The target is an acyl carrier protein: MSAMYEKLVDILGNHFAVDRGTITPEATFEDLKMDSLFLVEFLLVIQSEFDVKLEDDAATLTDTIGHVAHLLEDRTKATAQ

Starting antibody Fv, numbered sequentially along its heavy (H:) and light (L:) chains: VH: QVQLVQSGAEVKKPGSSVKVSCKASGYLLTLSFMHWVRQAPGQGLEWIGYILPKLGKIEYNQKFKDKATITADESTNTAYMELSSLRSEDTAVYYCARLLPFASYWGQGTLVTVSS VL: DIQMTQSPSTLSASVGDRVTITCSASSSVKPLHWYQQKPGKAPKLLIYTANTLRSGVPARFSGSGSGTEFTLTISSLQPDDFATYYCHQRKSKPFTFGQGTKVEVK

Computed backbone of the complex, before any changes:
């Protein structure tokens, strides 16, 4: 499990009250029974937490938690470069 | 640890206005939807609208669009709802709420009584 | 606007009774939530997404249904369960609640 993935699990559990036992890298936001309002909030929180800018459609309900972790890893690597 | 604390009860005359506050703790209000819901005495729940402060995203139930104005102050982590041109039928308990898919957090409610 | 109609509006029951509350939507809703409210208190989320109990909710509560027809069941009513129950949809704005079902002591 990547460090970024583990940070996302913490955000989902701490900020959004998601049961950590249901979270896997392969779980989609839809699998976790989330809605579009939740996804908007989640993208805002991760932009603030990691000081990155994401477009409104950077993720959709069919994307996985692992996909978002990889997206953030790429954005933070590019910034460090 | 999430907590929403609302301002106290108000007694108002018809034609006046009232501003209800909702102070959030345990999370950043600016990054979350805050909903407002009313309940008239002995009646059910009605959704008034929401705000997502960071994006300036505000939506109203059309029924309340000319009655309610929802705002937020990031510096105090506080949301507000102002009711204008009060009438007796605006008498209700007004709740602020954070509504997540798996959880809900509600303020204690603010009774607004409109009487002459 | 999606209208949410609950039946019955009031239900008199005794401890131990099986209680069934229905919620009918004017068009298909997904997701559908159930809230419990006691006098003088804010509503409390009981069941989300039609059939999933929120953590800490007793197993005597269950939810079922899809589309336009939903049911909340209390298998054996307890004293703590005398309350008003609301169905709620947040699929289409304005977000709407059912008119409520008051479960009161017989």
């Amino acid at each position: 499990m990547s460090a970024m993935y583990e940070k996302l699990v913490d955000i989902l559990g701490n900020h959004f009250a998601v049961d950590r036992g249901t979270i896997t890298p392969e779980a989609t936001f839809e699998d976790l029974k989330m809605d579009s309002l939740f996804l908007v909030e989640f993208l805002l929180v991760i932009q603030s937490e990691f000081d990155v800018k994401l477009e409104d459609d950077a993720a959709t309900l069919t994307d996985t938690i692992g996909h978002v972790a990889h997206l953030l890893e790429d954005r933070t690597k590019a910034t460090a470069q | 640890q999430v907590q929403l604390v609302q301002s106290g009860a108000e007694v108002k005359k018809p034609g006046s206005s009232v501003k209800v506050s909702c102070k959030a703790s345990g999370y950043l209000l600016t990054l979350s939807f805050m909903h407002w819901v009313r309940q008239a005495p002995g009646q059910g729940l009605e959704w008034i609208g929401y705000i997502l402060p960071k994006l300036g995203k505000i939506e109203y139930n059309q029924k309340f669009k000319d009655k309610a104005t929802i705002t937020a102050d990031e510096s105090t982590n506080t949301a507000y709802m102002e009711l204008s041109s009060l009438r007796s039928e605006d008498t209700a308990v007004y709740y602020c709420a954070r509504l997540l898919p798996f959880a809900s957090y509600w303020g204690q409610g603010t009774l607004v009584t409109v009487s002459s | 606007d999606i209208q949410m109609t609950q039946s019955p509006s009031t239900l008199s029951a005794s401890v131990g009774d099986r209680v069934t509350i229905t919620c009918s939507a004017s068009s298909s809703v997904k997701p559908l939530h159930w809230y419990q409210q006691k006098p003088g208190k804010a509503p409390k989320l009981l069941i989300y997404t039609a059939n999933t109990l929120r953590s800490g909710v007793p197993a005597r509560f269950s939810g079922s249904g899809s589309g336009t027809e939903f049911t909340l069941t209390i298998s054996s009513l307890q004293p703590d369960d005398f309350a008003t129950y609301y169905c709620h949809q947040r699929k289409s704005k304005p977000f709407t609640f059912g008119q409520g079902t008051k479960v009161e002591v017989k």

All structures and outcomes here come from computational prediction, and none has been tested experimentally.

## Round 1: H:Lys54

Relative to the parent sequence (the best design so far), mutating H:lysine 54 to histidine gives an equivalent predicted binder. Both side chains, in CDR-H2, pack against Leu44 on a target helix, which suggests that this contact does not need lysine's positive charge. H:Lys54 stays.

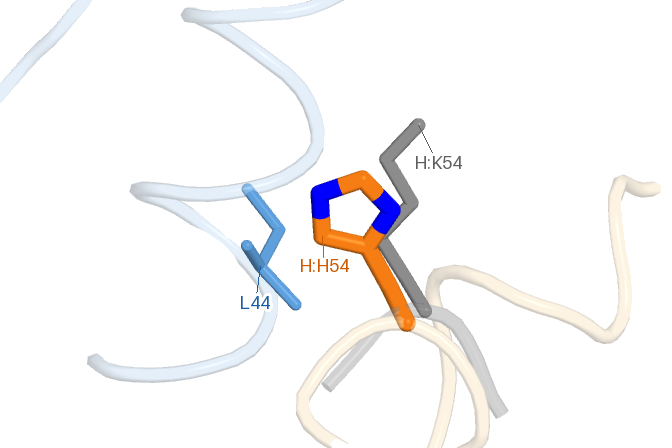
H:lysine 54 to histidine beside target Leu44, with the old side chain in gray, the new one in orange and target residues in blue. The close-ups each come from a single predicted structure, whose polar contacts are dashed; the text follows the consensus of the predictions, so the two can differ.

## Round 2: H:Leu31

The next mutation, in CDR-H1, is H:leucine 31 to isoleucine, and the predicted outcome for binding is no change. Leucine touches target Val45, while isoleucine reaches target Leu44 as well, and H:Arg98 gains a hydrogen bond to target His15. The added contacts bring no evident benefit, and H:Leu31 is kept.

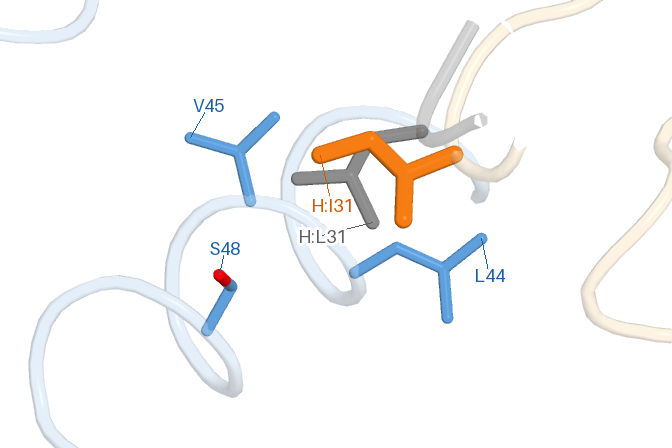
H:leucine 31 to isoleucine, with target Leu44, Val45 and Ser48.

## Round 3: H:Leu55

With H:leucine 55 mutated to asparagine, predicted binding holds steady. Leucine rests on target Leu44, whereas the polar asparagine makes no stable contact with the target. The loss may be tolerated because H:Leu52 and H:Lys54 also cover Leu44. The parent sequence is unchanged.

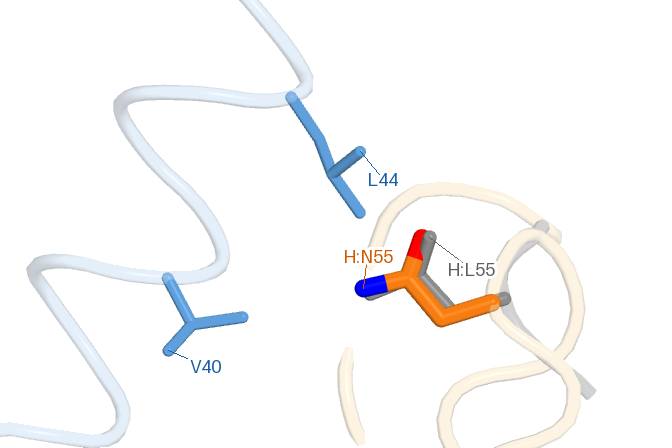
H:leucine 55 to asparagine, with target Val40 and Leu44.

## Round 4: H:Phe33

Next to the parent sequence, the H:phenylalanine 33 to leucine variant is predicted to bind worse. This CDR-H1 phenylalanine lies against target Leu37, Val40 and Glu41 and makes a backbone hydrogen bond to Glu41. Leucine keeps only the Leu37 contact, and H:Phe102 loses touch with target Met34. A branched side chain seems a poor substitute for a flat ring here, and the mutation is dropped.

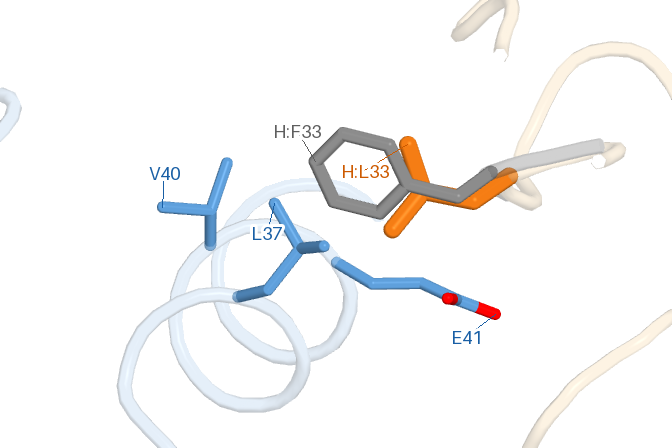
H:phenylalanine 33 to leucine, with target Leu37, Val40 and Glu41.

## Round 5: H:Phe33

H:phenylalanine 33 to histidine: predicted binding improves over the parent sequence. Histidine gives up target Val40 but preserves the packing against Leu37 and Glu41 and the backbone hydrogen bond, and it adds a second hydrogen bond to Glu41. Its ring is flat like phenylalanine's, yet can donate a hydrogen bond to a carboxylate, which plausibly explains the gain. H:His33 joins the parent sequence.

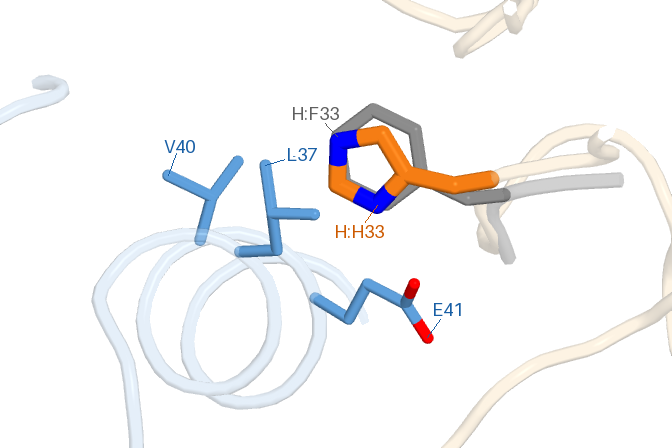
H:phenylalanine 33 to histidine, with target Leu37, Val40 and Glu41.

## Round 6: H:Ser32

Relative to the parent sequence, mutating H:serine 32 to phenylalanine makes the antibody a better predicted binder. Serine offers a hydrogen bond to target Glu41. Phenylalanine trades it for packing against target Phe16, Glu41 and Val45. Covering this largely nonpolar patch is probably worth more than the small hydroxyl's bond, especially with H:His33 already bonding to Glu41. H:Phe32 is carried forward.

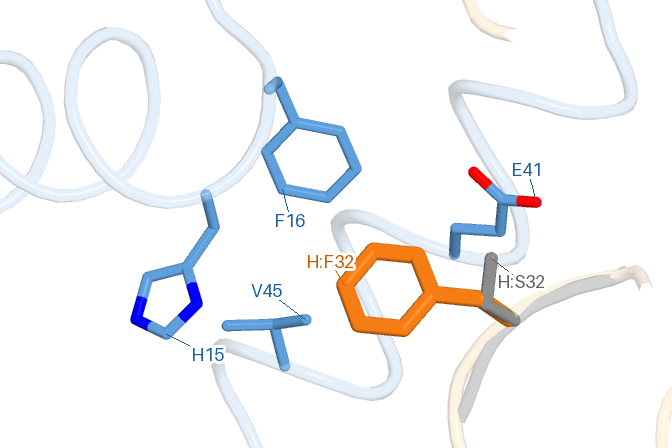
H:serine 32 to phenylalanine, with target His15, Phe16, Glu41 and Val45.

## Round 7: H:His33

A reversion follows, H:histidine 33 to phenylalanine, and the predicted outcome for binding is no change. The target Val40 contact returns and the extra hydrogen bond to Glu41 disappears. Histidine's earlier advantage is not seen alongside H:Phe32, so a mutation's value appears to depend on its neighbors. H:His33 remains.

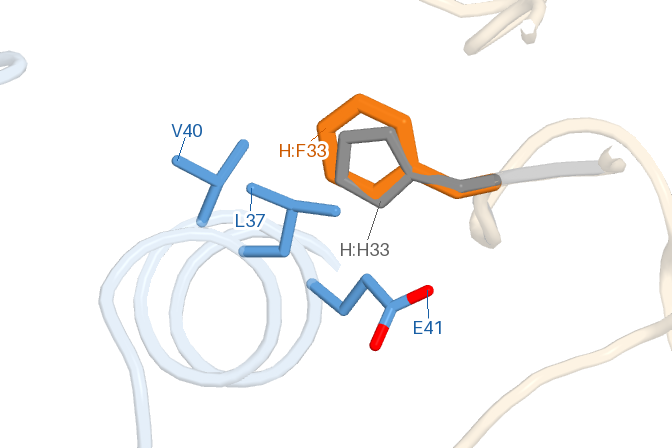
H:histidine 33 to phenylalanine, with target Leu37, Val40 and Glu41.

## Round 8: H:Phe32

With H:phenylalanine 32 mutated to aspartate, predicted binding weakens sharply. Aspartate touches and hydrogen-bonds to target His15, but abandons Phe16 and Val45 and brings its negative charge close to that of Glu41. H:Phe102 also loses target Met34. Repulsion and lost nonpolar packing likely outweigh the new bond, and H:Phe32 is retained.

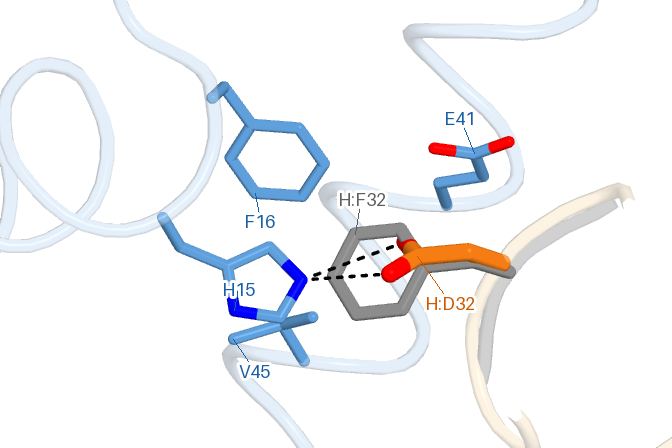
H:phenylalanine 32 to aspartate, with target His15, Phe16, Glu41 and Val45.

## Round 9: H:Leu100

Next to the parent sequence, the H:leucine 100 to isoleucine variant is predicted to bind equally well. From CDR-H3, either isomer sits against target Phe16, so the position of the branch seems unimportant. H:Leu100 stays.

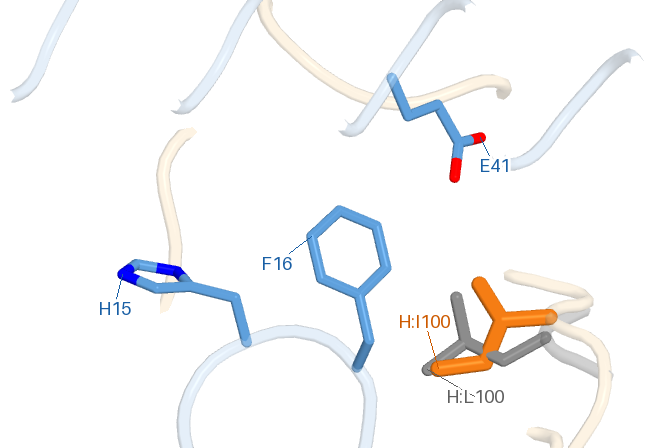
H:leucine 100 to isoleucine, with target His15, Phe16 and Glu41.

## Round 10: H:Pro101

H:proline 101 to phenylalanine: predicted binding deteriorates versus the parent sequence. Proline nestles against target Met34 and Phe38. Phenylalanine touches both, plus Lys33 and Asp35 in the target loop, but neighboring H:Phe102 loses its Met34 contact. The larger ring may crowd that neighbor, or CDR-H3 may need proline's rigidity. The mutation is discarded despite its wider reach.

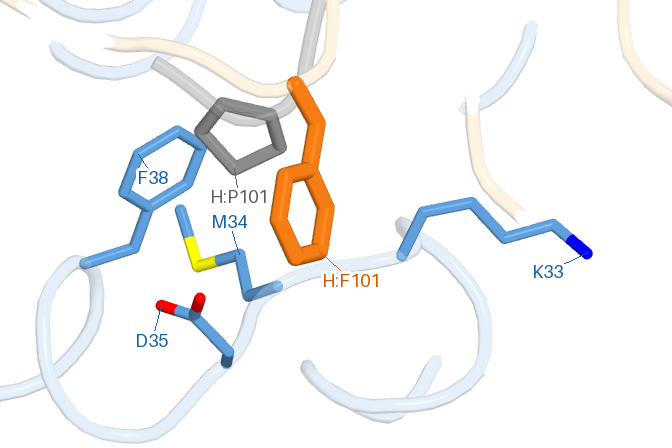
H:proline 101 to phenylalanine, with target Lys33, Met34, Asp35 and Phe38.

## Round 11: H:Leu100

Relative to the parent sequence, mutating H:leucine 100 to serine yields an equivalent predicted binder. Serine loses the contact with target Phe16 and only grazes Phe38, while H:Phe102 gains packing against Phe38. That gain may compensate, or position 100 may simply contribute little. The parent sequence keeps leucine.

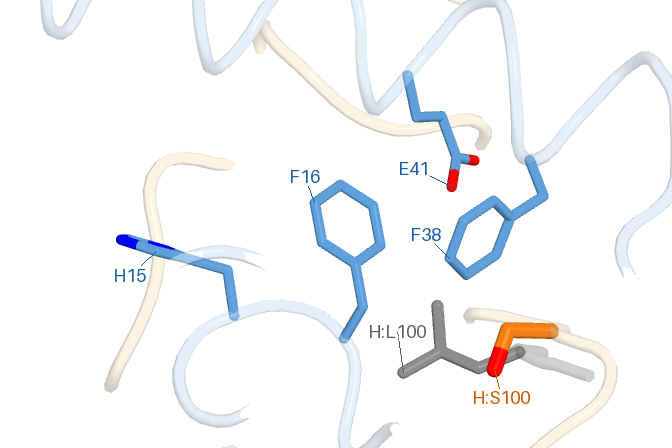
H:leucine 100 to serine, with target His15, Phe16, Phe38 and Glu41.

## Round 12: H:Leu52

CDR-H2 receives the mutation H:leucine 52 to methionine, and the predicted outcome for binding is no change. Methionine meets target Leu44 just as leucine does, as befits a nonpolar side chain of similar volume. H:Leu52 is kept.

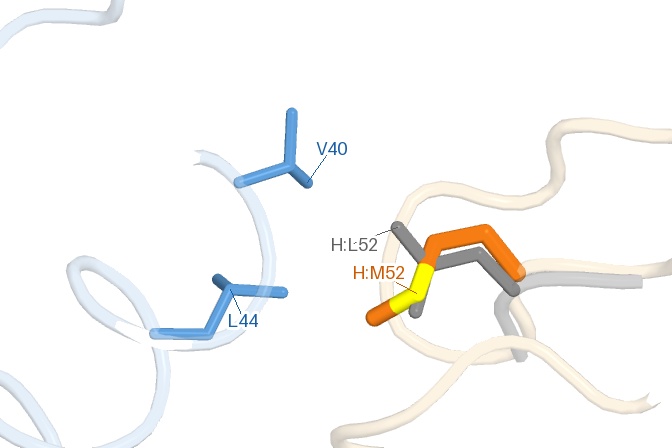
H:leucine 52 to methionine, with target Val40 and Leu44.

## Round 13: H:His33

With H:histidine 33 mutated to glutamate, predicted binding falls steeply. The variant cannot be placed reliably on the target, so its contacts are unknown. Histidine packs against target Leu37 and hydrogen-bonds to Glu41, and a carboxylate in its place would presumably suit the first poorly and repel the second. The mutation is rejected.

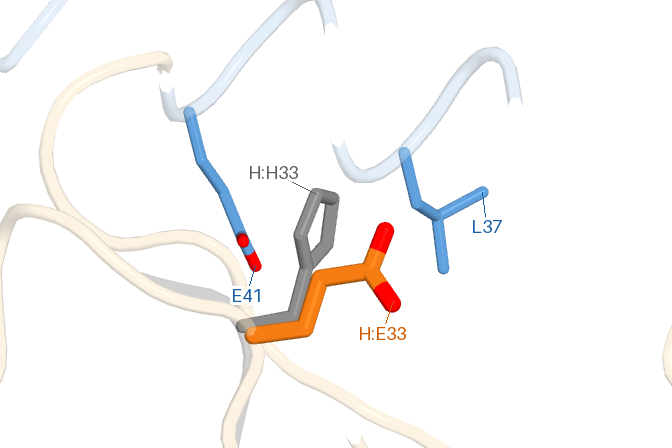
H:histidine 33 to glutamate, laid onto the parent sequence's pose, with target Leu37 and Glu41.

## Round 14: H:Leu52

Next to the parent sequence, the H:leucine 52 to tyrosine variant is predicted to bind far worse. Tyrosine extends beyond target Leu44 to Val40 and Glu41, while both H:Pro101 and H:Phe102 lose Met34. Since methionine is tolerated, the trouble may be the bulky, rigid ring shifting the antibody enough to disturb CDR-H3. H:Leu52 remains.

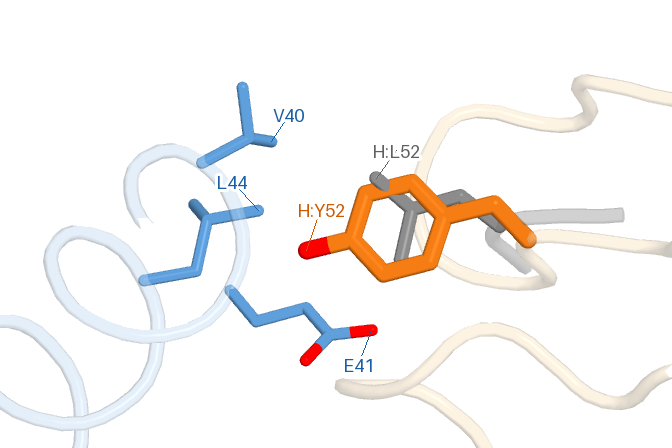
H:leucine 52 to tyrosine, with target Val40, Glu41 and Leu44.

## Round 15: H:Arg98

H:arginine 98 to isoleucine: predicted binding declines versus the parent sequence. This CDR-H3 arginine hydrogen-bonds to the backbone of target His15. Isoleucine makes no lasting contact, and H:Leu100 comes away from target Phe16. A shorter, uncharged side chain appears ill-suited here, so H:Arg98 stays.

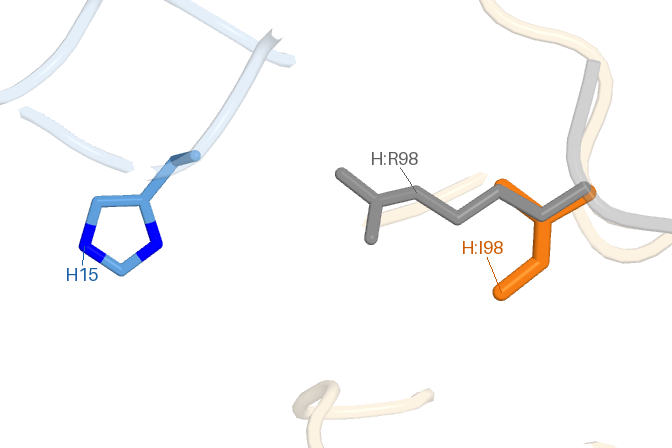
H:arginine 98 to isoleucine, with target His15.

## Round 16: H:Leu31

Relative to the parent sequence, mutating H:leucine 31 to tyrosine gives a comparable predicted binder. Tyrosine keeps target Val45, adds packing against Leu44 and Ser48, and hydrogen-bonds to Ser48. The contacts do not explain why this brings no gain. H:Leu31 is retained.

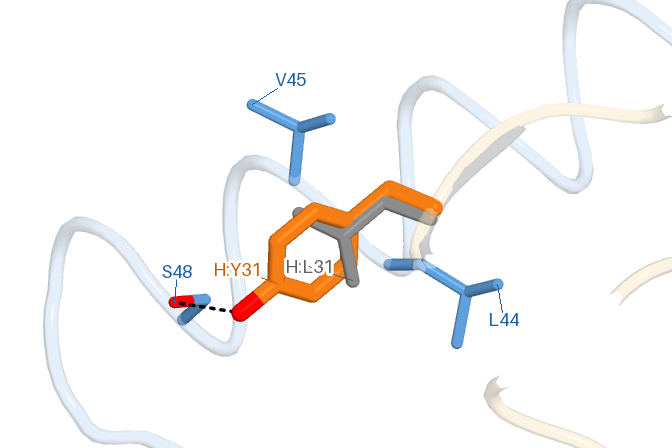
H:leucine 31 to tyrosine, with target Leu44, Val45 and Ser48.

## Round 17: H:Arg98

The mutation is H:arginine 98 to lysine, and the predicted outcome for binding is no change. Lysine only brushes target His15, without arginine's hydrogen bond to its backbone. Taken with the isoleucine result, this suggests that a long, positive side chain matters more than that bond, perhaps because acidic target Glu41 is nearby. The parent sequence keeps arginine.

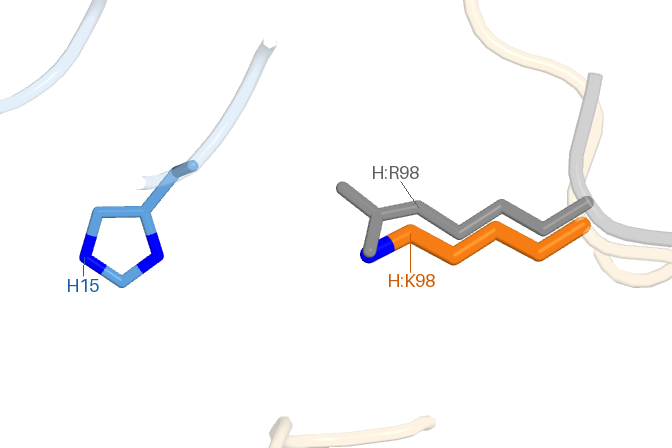
H:arginine 98 to lysine, with target His15.

## The resulting design

The best design comes from round 6 and carries H:serine 32 to phenylalanine and H:phenylalanine 33 to histidine. Its interface is modelled with confidence, and it is predicted to bind better than the starting antibody.

Its sequence is: VH: QVQLVQSGAEVKKPGSSVKVSCKASGYLLTLFHMHWVRQAPGQGLEWIGYILPKLGKIEYNQKFKDKATITADESTNTAYMELSSLRSEDTAVYYCARLLPFASYWGQGTLVTVSS VL: DIQMTQSPSTLSASVGDRVTITCSASSSVKPLHWYQQKPGKAPKLLIYTANTLRSGVPARFSGSGSGTEFTLTISSLQPDDFATYYCHQRKSKPFTFGQGTKVEVK

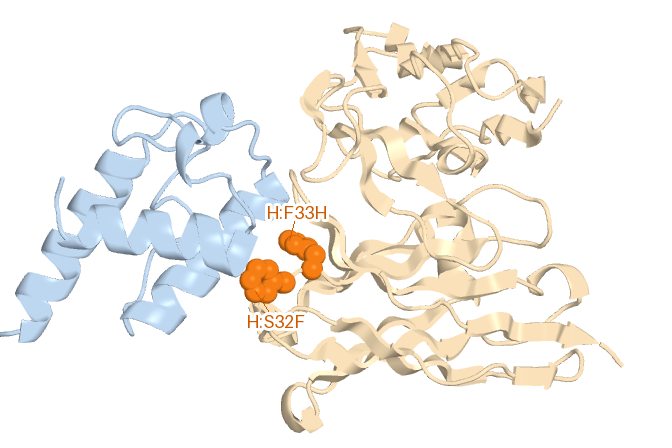
The whole final complex, with the target in pale blue, the antibody in pale orange and the side chains that differ from the start as orange spheres.

## What this target wants

The predictions favor rings at two CDR-H1 positions around target Glu41. H:Phe32 covers target Phe16 and Val45, while H:His33 packs against Leu37 and hydrogen-bonds to Glu41. Once H:Phe32 is present, phenylalanine serves equally well at position 33.

In CDR-H3, they favor arginine or lysine at position 98 and proline at 101, with H:Phe102 against target Met34. That contact disappears in several variants with weaker predicted binding, though no round tests it directly. In CDR-H2, position 52 suits a medium-sized nonpolar residue, leucine or methionine, against target Leu44.

Heavy-chain positions 31, 54, 55 and 100 tolerate the mutations tried without improving. H:Tyr50 and L:Phe95 touch target Leu37, and L:Thr49 touches Lys33, but their importance is untested.

Above all, the predictions disfavor acidic residues at heavy-chain positions 32 and 33, beside target Glu41, and tyrosine at 52. Leucine at 33, isoleucine at 98 and phenylalanine at 101 also lower predicted binding. Extra contacts are no guarantee of a predicted gain, particularly when they cost contacts elsewhere.